A minibinder for the Spirochaetota protease Prp

The target was Prp, a ribosomal processing cysteine protease from Spirochaetota. The binding site lay mostly on its helices, a largely nonpolar surface with several charged side chains and a few adjoining loop residues. All structures and binding outcomes described here were computed rather than measured.

Target sequence: MIRLSLRLRADGCLRGFSASGHAGTGPRGRDPLCAAVTVLLRTTARLLAAQPDLEVSGEAPAEGEMRLLLEPPPEKRKDWVRGVTATLVAGLADLDREFPGRLKLEVGEEGNGT

Starting binder, 92 residues: SKVEELIVETFATLFEVGAKYFAKSKKVKELVEMAAKSMLAFIVKNWKNLEEKGLDFFEKVRKKLEELKDADDDEDKIDKILDEIKKILEAN

Predicted structure:
């Protein structure tokens, strides 16, 4: 089972995520779900980290474990960050529907003070 | 692998298109959501043959997403590219 927790700020911007269990043991070292989750998370982390005006921290302490934290983006970047967030959420929601019982997806909405 | 790198590049381009158009175009936003679902479904459906089938599919999708990312406010160009992406996604 893959466990994935997303935290969204009140303005819809991604605050961060934590993920575990997305390391596969299939012929390519992964199964299809683990590969798809890995693609989504790596793409999000890579894209956010490449932005010089965003403050991103992340870690992958073990295979199939990943964490990312995004500090509140500048006001002028919030639409952009909301777009990345919506794309990530759409992909993960589709995987949750396609693989019932294999992905535990939790999406929490929190304010800046939490 | 070559197909895994192409997949990551294609999703990165998709995310950039989504980010660019999120507040500007509902039709591009909806296409991005459809493409994300279709690309993930493709990976799952073709998992055993991904290196054979994935290179052509993801290269076609990535190329069109790059064109969309580089389209300024040219509505006619955007509409044409959206239709072409939909055809690629629907064919698979």
């Amino acid at each position: 089972m893959i466990r994935l927790s997303l935290r969204l700020r009140a303005d819809g911007c991604l605050r961060g995520f934590s993920a575990s269990g997305h390391a596969g043991t299939g012929p390519r070292g992964r199964d299809p779900l683990c590969a798809a989750v890995t693609v989504l998370l790596r793409t999000t982390a890579r894209l956010l980290a490449a932005q010089p005006d965003l403050e991103v921290s992340g870690e992958a302490p073990a295979e199939g474990e990943m964490r990312l934290l995004l500090e509140p983006p500048p006001e002028k970047r919030k639409d952009w960050v909301r777009g990345v967030t919506a794309t990530l959420v759409a992909g993960l929601a589709d995987l949750d529907r396609e693989f019932p019982g294999r992905l535990k997806l939790e999406v929490g909405e929190e304010g800046n003070g939490t | 692998s070559k197909v895994e790198e192409l997949i990551v590049e294609t999703f990165a381009t998709l995310f950039e298109v989504g980010a660019k158009y999120f507040a500007k175009s509902k039709k591009v936003k909806e296409l991005v959501e459809m493409a994300a679902k279709s690309m993930l479904a493709f990976i799952v459906k073709n998992w055993k043959n991904l290196e054979e089938k994935g290179l052509d599919f993801f290269e076609k999708v990535r190329k069109k997403l790059e064109e969309l990312k580089d389209a300024d406010d040219d509505e006619d160009k955007i509409d044409k590219i959206l239709d072409e992406i939909k055809k690629i996604l629907e064919a698979n």

The starting design met the target with its first two helices and a following loop. Each trial made one substitution in the reference, meaning the best design up to that point, and was compared with it.

Trial 1 made Phe22→Ser in helix 1, and predicted affinity was lower. The phenylalanine had rested against target Arg82, Gly83 and Ala86, whereas serine made no lasting contact. A small polar side chain probably could not cover the surface that the ring had covered.

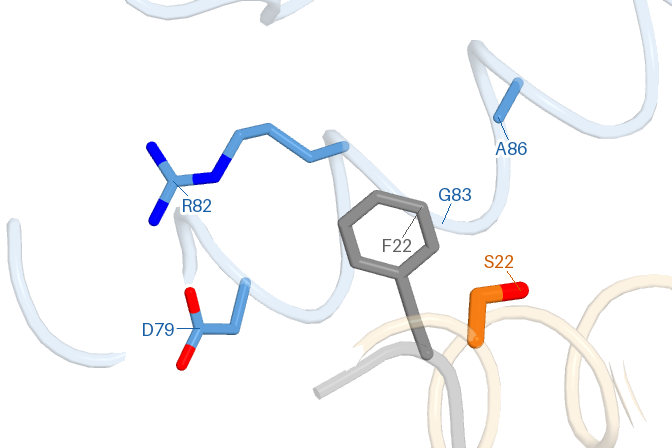
Phe22→Ser, with the old side chain in gray, the new one in orange, and target Asp79, Arg82, Gly83 and Ala86 in blue. Each close-up shows one of several predicted models, with close polar atoms joined by dashes; the discussion ignores those that don't recur across predictions.

In trial 2, Phe15→Gly in helix 1 caused the modelled interface to deteriorate sharply. The ring had been lodged among target Leu40, Thr43, Leu47, Val84, Thr87 and Leu88, and without it the binder could not be placed reliably. Glycine presumably emptied this hydrophobic pocket and may also have loosened the helix.

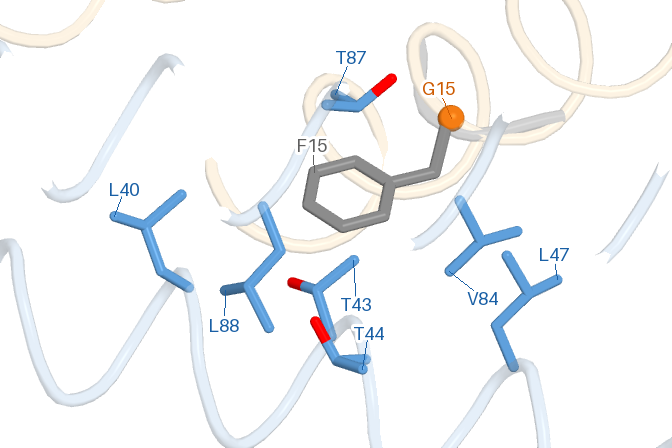
Phe15→Gly, laid onto the earlier design's pose, among target Leu40, Thr43, Leu47, Val84, Thr87 and Leu88.

Trial 3, Glu16→Arg in helix 1, lowered predicted affinity. Glutamate had leaned on target Leu47, likely through the hydrocarbon part of its side chain, while the arginine variant had no well-defined binding position. Either the extra length or the reversed charge could have been responsible.

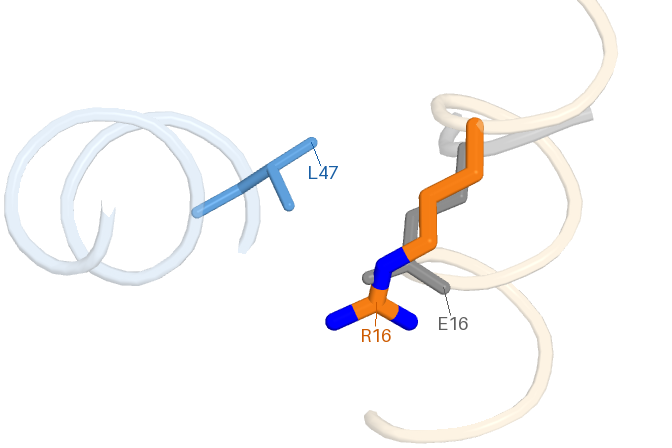
Glu16→Arg beside target Leu47.

With Lys48→Glu in trial 4, the modelled interface improved greatly, and this variant became the reference. Neither residue, in the loop after helix 2, touched the target consistently, so the contacts do not explain the gain. A longer-range electrostatic effect is possible, since the neighbouring binder Trp47 lay against an arginine-bearing target loop.

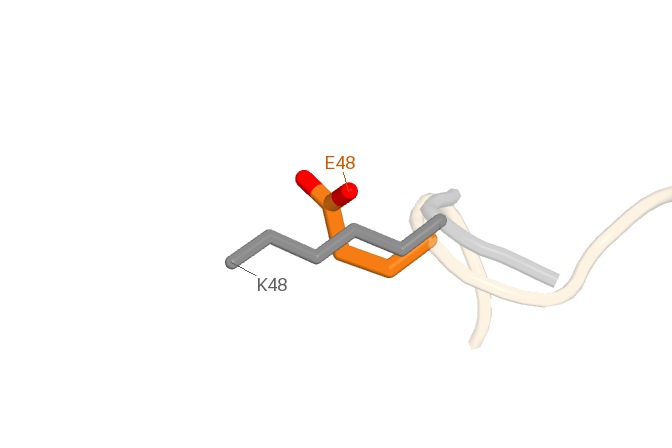
Lys48→Glu, with no target residue near enough to be drawn.

Trial 5 introduced Glu16→Pro, and predicted affinity was much lower. Proline still touched target Leu47, as glutamate had. The cost more likely lay in the backbone, because proline lacks the amide hydrogen needed for helical hydrogen bonding and tends to distort a helix.

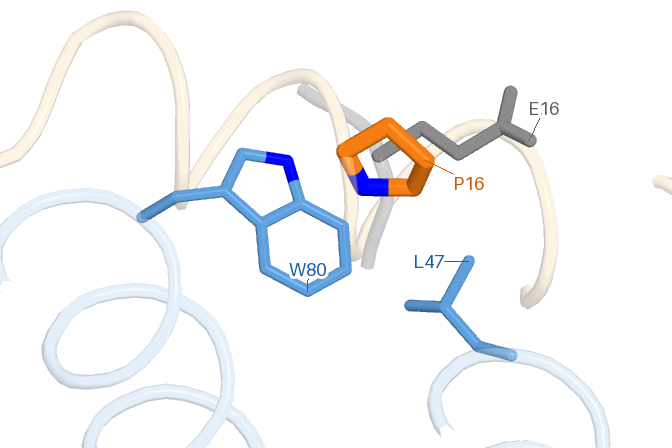
Glu16→Pro with target Leu47 and Trp80.

Phe22→Gly, in trial 6, made the modelled interface deteriorate severely. The ring's contacts with target Arg82, Gly83 and Ala86 disappeared, and binder Val32 left target Thr87. Target Arg46 gained a salt bridge to binder Glu5 and a contact with binder Val8, but these evidently did not compensate. Glycine's flexibility may explain why the loss was larger than with serine.

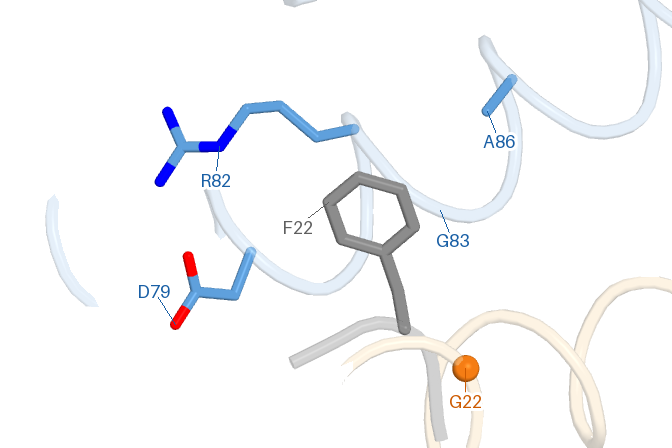
Phe22→Gly facing target Asp79, Arg82, Gly83 and Ala86.

Trial 7 tested Glu33→Asp in helix 2 and left predicted affinity essentially unchanged, so the reference was retained. Glutamate had lain against target Ala90. The shorter aspartate only grazed target Ala90 and Asp94, and binder Val32 lost its contact with target Thr87. These contacts appeared to contribute little.

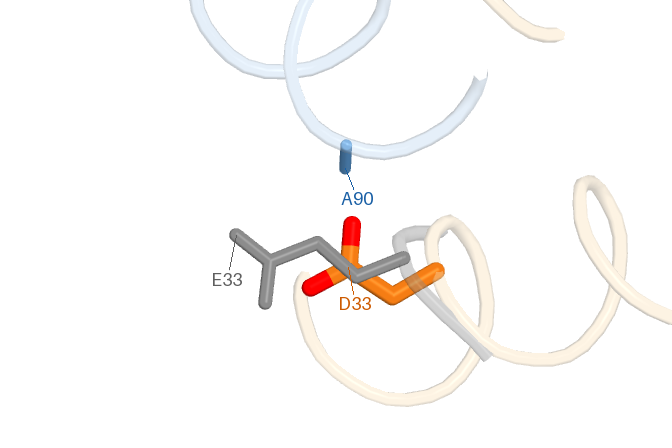
Glu33→Asp next to target Ala90.

In trial 8, Ala19→Val in helix 1 gave much lower predicted affinity. The alanine methyl had sat against target Trp80, and with valine no dependable binding arrangement emerged. The helices probably approached too closely here to admit a branched side chain.

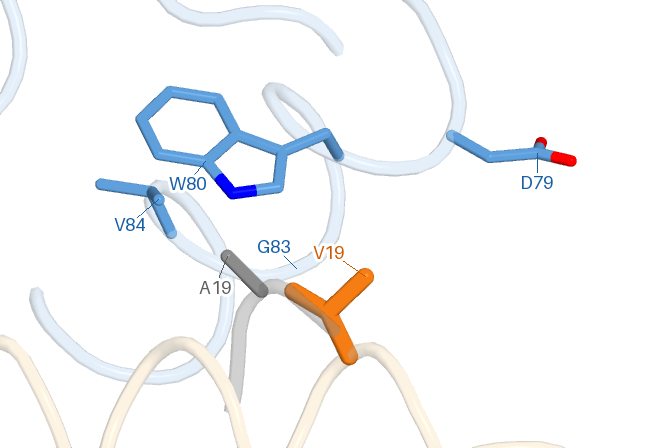
Ala19→Val with target Asp79, Trp80, Gly83 and Val84.

Trial 9 made Ala19→Glu, and the modelled interface deteriorated markedly. The small contact with target Trp80 gave way to a complex of uncertain geometry. Glutamate would have brought both bulk and a poorly solvated charge into what seemed a tight space.

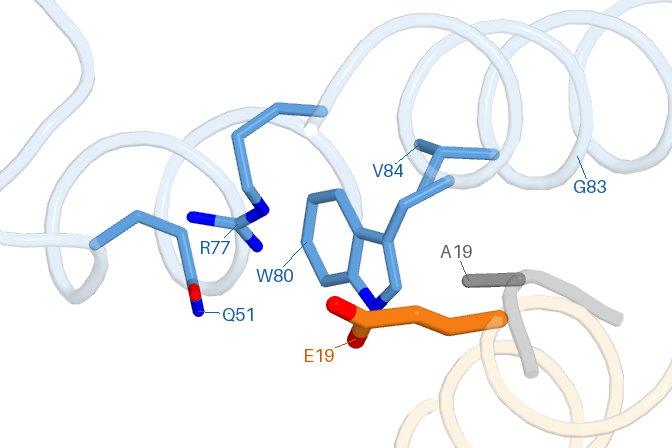
Ala19→Glu, laid onto the earlier design's pose, with target Gln51, Arg77, Trp80, Gly83 and Val84.

After Ala19→Pro in trial 10, predicted affinity was far lower. Alanine had fitted against target Trp80, but the proline variant could not be positioned with confidence. Although proline is compact, its ring probably disrupted helix 1 where it ran close to the target.

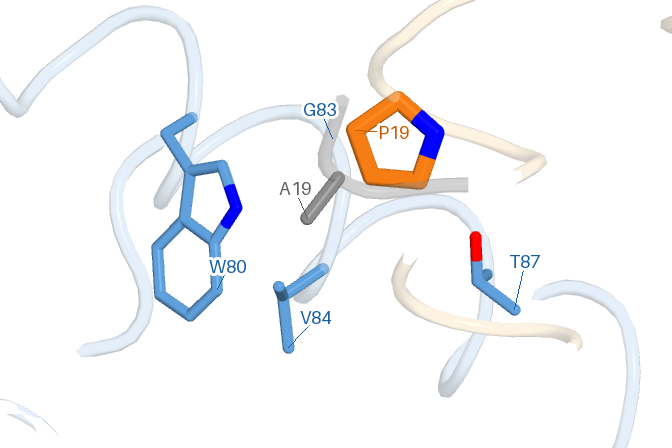
Ala19→Pro near target Trp80, Gly83, Val84 and Thr87.

Trial 11, Ala36→Val in helix 2 of the binder, improved the modelled interface and was carried forward. Alanine had made no persistent contact, whereas valine reached target Ala90 and Gly91. Its added methyl groups seemed to fill spare room over these small residues, outweighing the loss of the contact between binder Phe15 and target Val84.

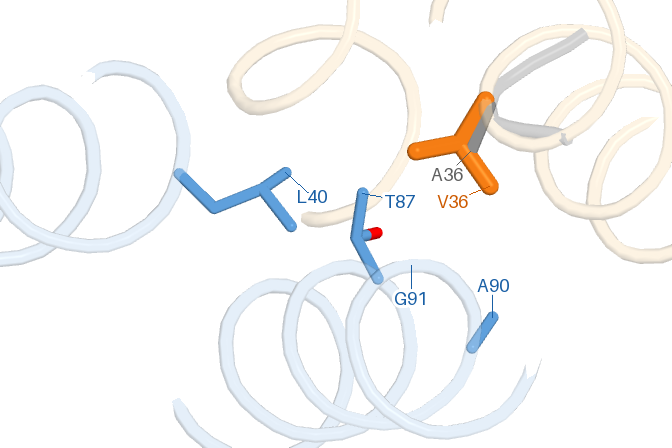
Binder Ala36→Val opposite target Leu40, Thr87, Ala90 and Gly91.

Ala19→Leu followed in trial 12, with much lower predicted affinity. In place of alanine's fit against target Trp80, there was again no reliable binding mode. Leucine is nonpolar and favorable in helices, so its failure pointed to size as a main constraint at this position.

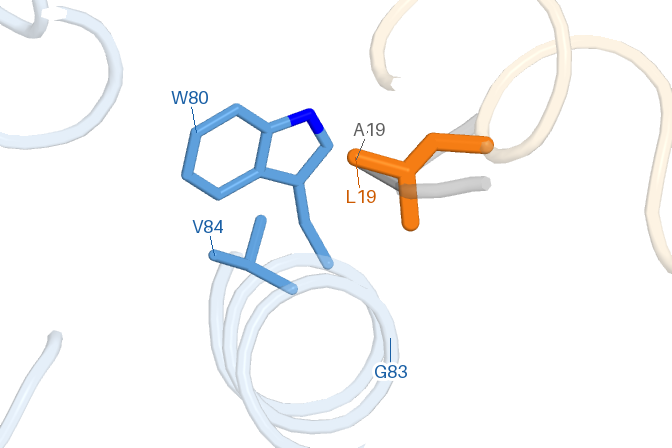
Ala19→Leu beside target Trp80, Gly83 and Val84.

Trial 13 made Glu9→Lys in helix 1, and predicted affinity was higher. Lys9 joined Glu48 and Val36 in the reference. Neither the old nor the new side chain engaged the target steadily, leaving no direct explanation. A change in the binder's own charge balance may have helped.

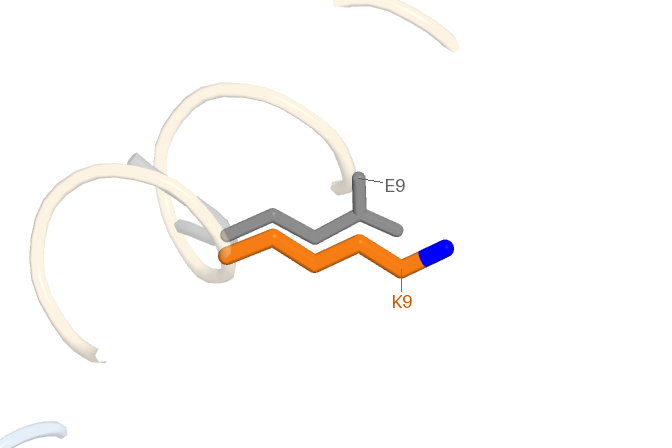
Glu9→Lys, with no target residue within drawing distance.

With Glu16→Asp in trial 14, the modelled interface deteriorated substantially. Aspartate exchanged the contact with target Leu47 for a hydrogen bond to target Trp80. Binder Ile7 and Ala19 gained contacts with target Val39 and Gly83, respectively, while binder Ala23, Val32 and Val36 lost theirs with target Asp79, Thr87 and Ala90. The binder seemed to have shifted. Taken with the arginine and proline results, this suggested that negative charge alone was insufficient, and that glutamate's length and helical preference mattered.

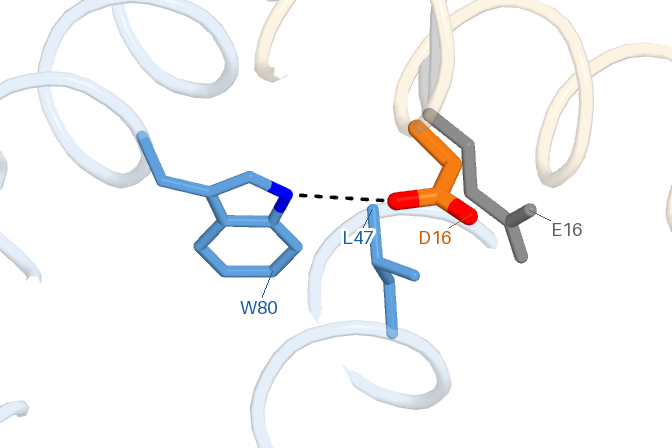
Glu16→Asp alongside target Leu47 and Trp80.

Trial 15, Val36→Phe, lowered predicted affinity steeply. The ring kept the contact with target Gly91 and reached target Leu40, but gave up target Ala90. Binder Ala23 and Val32 also came away from target Asp79 and Thr87. A space that suited valine better than alanine was apparently too small for phenylalanine, which may have levered the surfaces apart.

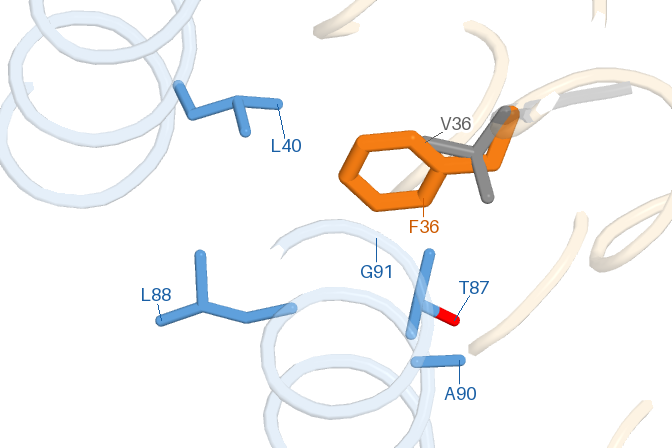
Val36→Phe among target Leu40, Thr87, Leu88, Ala90 and Gly91.

In trial 16, Glu51→Thr in helix 3 left the modelled interface about as good as before and was not kept. Neither side chain held a contact with the target. Binder Trp47 picked up target Arg30, without evident benefit.

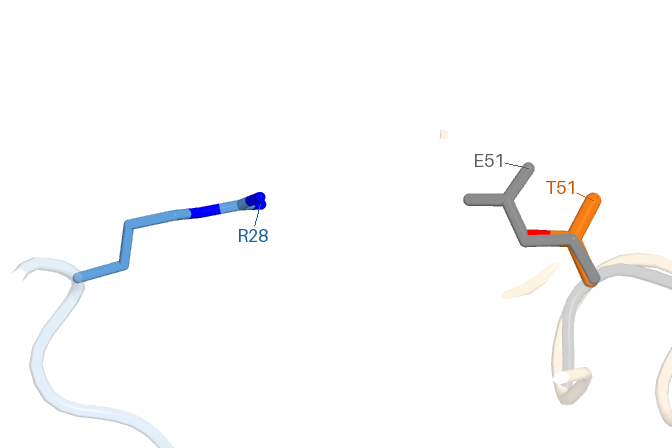
Glu51→Thr with target Arg28.

Trial 17 tested Phe22→Leu, and predicted affinity was far lower. Where phenylalanine had covered target Arg82, Gly83 and Ala86, leucine merely brushed Gly83, Ala86 and Thr87. Binder Ala23, Val32 and Val36 separated from target Asp79, Thr87 and Ala90, although binder Ile7 and Trp47 gained target Val39 and Arg30. As serine and glycine had also fared poorly, this shallow patch seemed to need a broad, flat ring as well as hydrophobicity.

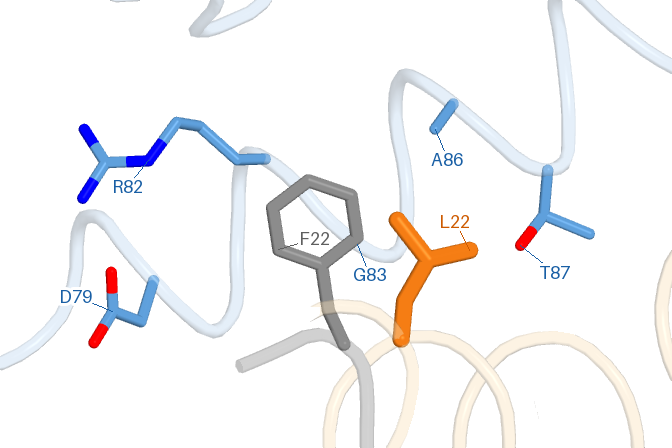
Phe22→Leu facing target Asp79, Arg82, Gly83, Ala86 and Thr87.

When trial 18 made Lys37→Ser in helix 2, the modelled interface deteriorated. Lysine had lain along target Asp94, close to the like charge of target Arg97. Serine removed that unfavorable pairing and hydrogen-bonded to Asp94, and binder Trp47 gained target Arg30. The lysine's long side chain and positive charge beside the aspartate were probably worth more than these gains.

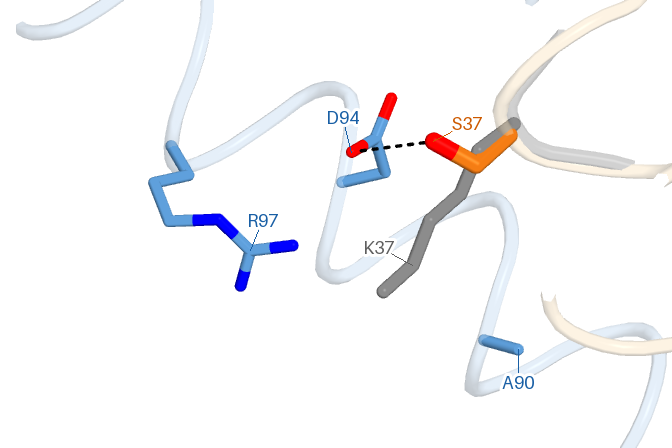
Lys37→Ser near target Ala90, Asp94 and Arg97.

Trial 19, Phe11→Met in helix 1, gave about the same predicted affinity, and the reference stayed as it was. Methionine took over the ring's contacts with target Val39, Leu40 and Thr43, while binder Trp47 added target Arg30. A flexible hydrophobic side chain of similar reach appeared to serve this patch equally well.

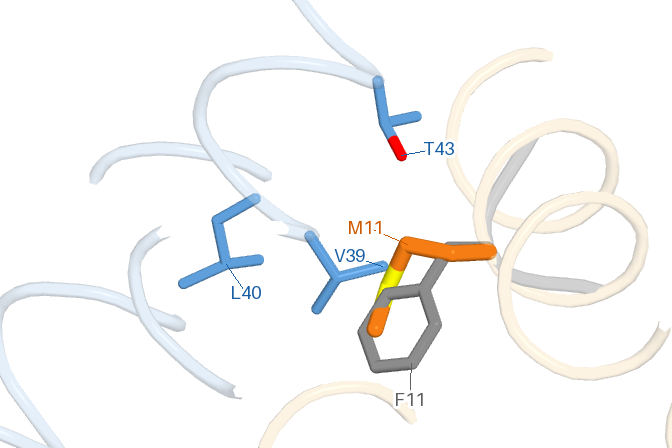
Phe11→Met against target Val39, Leu40 and Thr43.

The best design overall was that of trial 13, carrying Glu9→Lys/Ala36→Val/Lys48→Glu. Its predicted affinity was much higher than that of the starting binder, and its interface was modelled with confidence.

Final sequence: SKVEELIVKTFATLFEVGAKYFAKSKKVKELVEMAVKSMLAFIVKNWENLEEKGLDFFEKVRKKLEELKDADDDEDKIDKILDEIKKILEAN

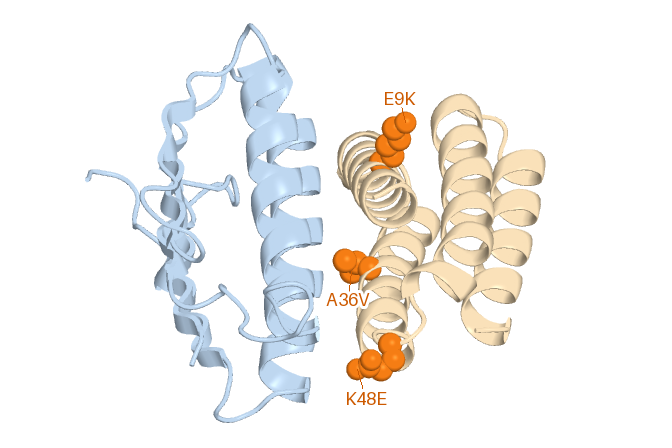
The whole final complex, with the target in pale blue, the binder in pale orange, and the side chains that differ from the start as orange spheres.

Against this target, the predictions favored a hydrophobic face spread over two helices. On helix 1, binder Phe15 occupied the pocket formed by target Leu40, Thr43, Thr87 and Leu88, and binder Phe22 laid its ring over target Arg82, Gly83 and Ala86. Position 11 accepted either phenylalanine or methionine. Alanine was preferred at position 19 against target Trp80, and glutamate at position 16 against target Leu47, over every alternative tried.

On helix 2, the predictions favored a medium-sized hydrophobic residue, valine, at position 36, and lysine at position 37 beside target Asp94. Binder Leu40 touched target Ala36, Leu40, Gly91 and Leu95, and binder Val44 and Trp47 extended the interface around target Pro32, but none of these binder positions was varied. Outside the direct contacts, binder Glu48 and Lys9 raised predicted affinity for uncertain reasons. The changes to avoid, by these predictions, were shrinking the aromatic residues at positions 15 and 22, enlarging position 19, putting proline into helix 1, shortening the side chains at positions 16 and 37, and overfilling position 36.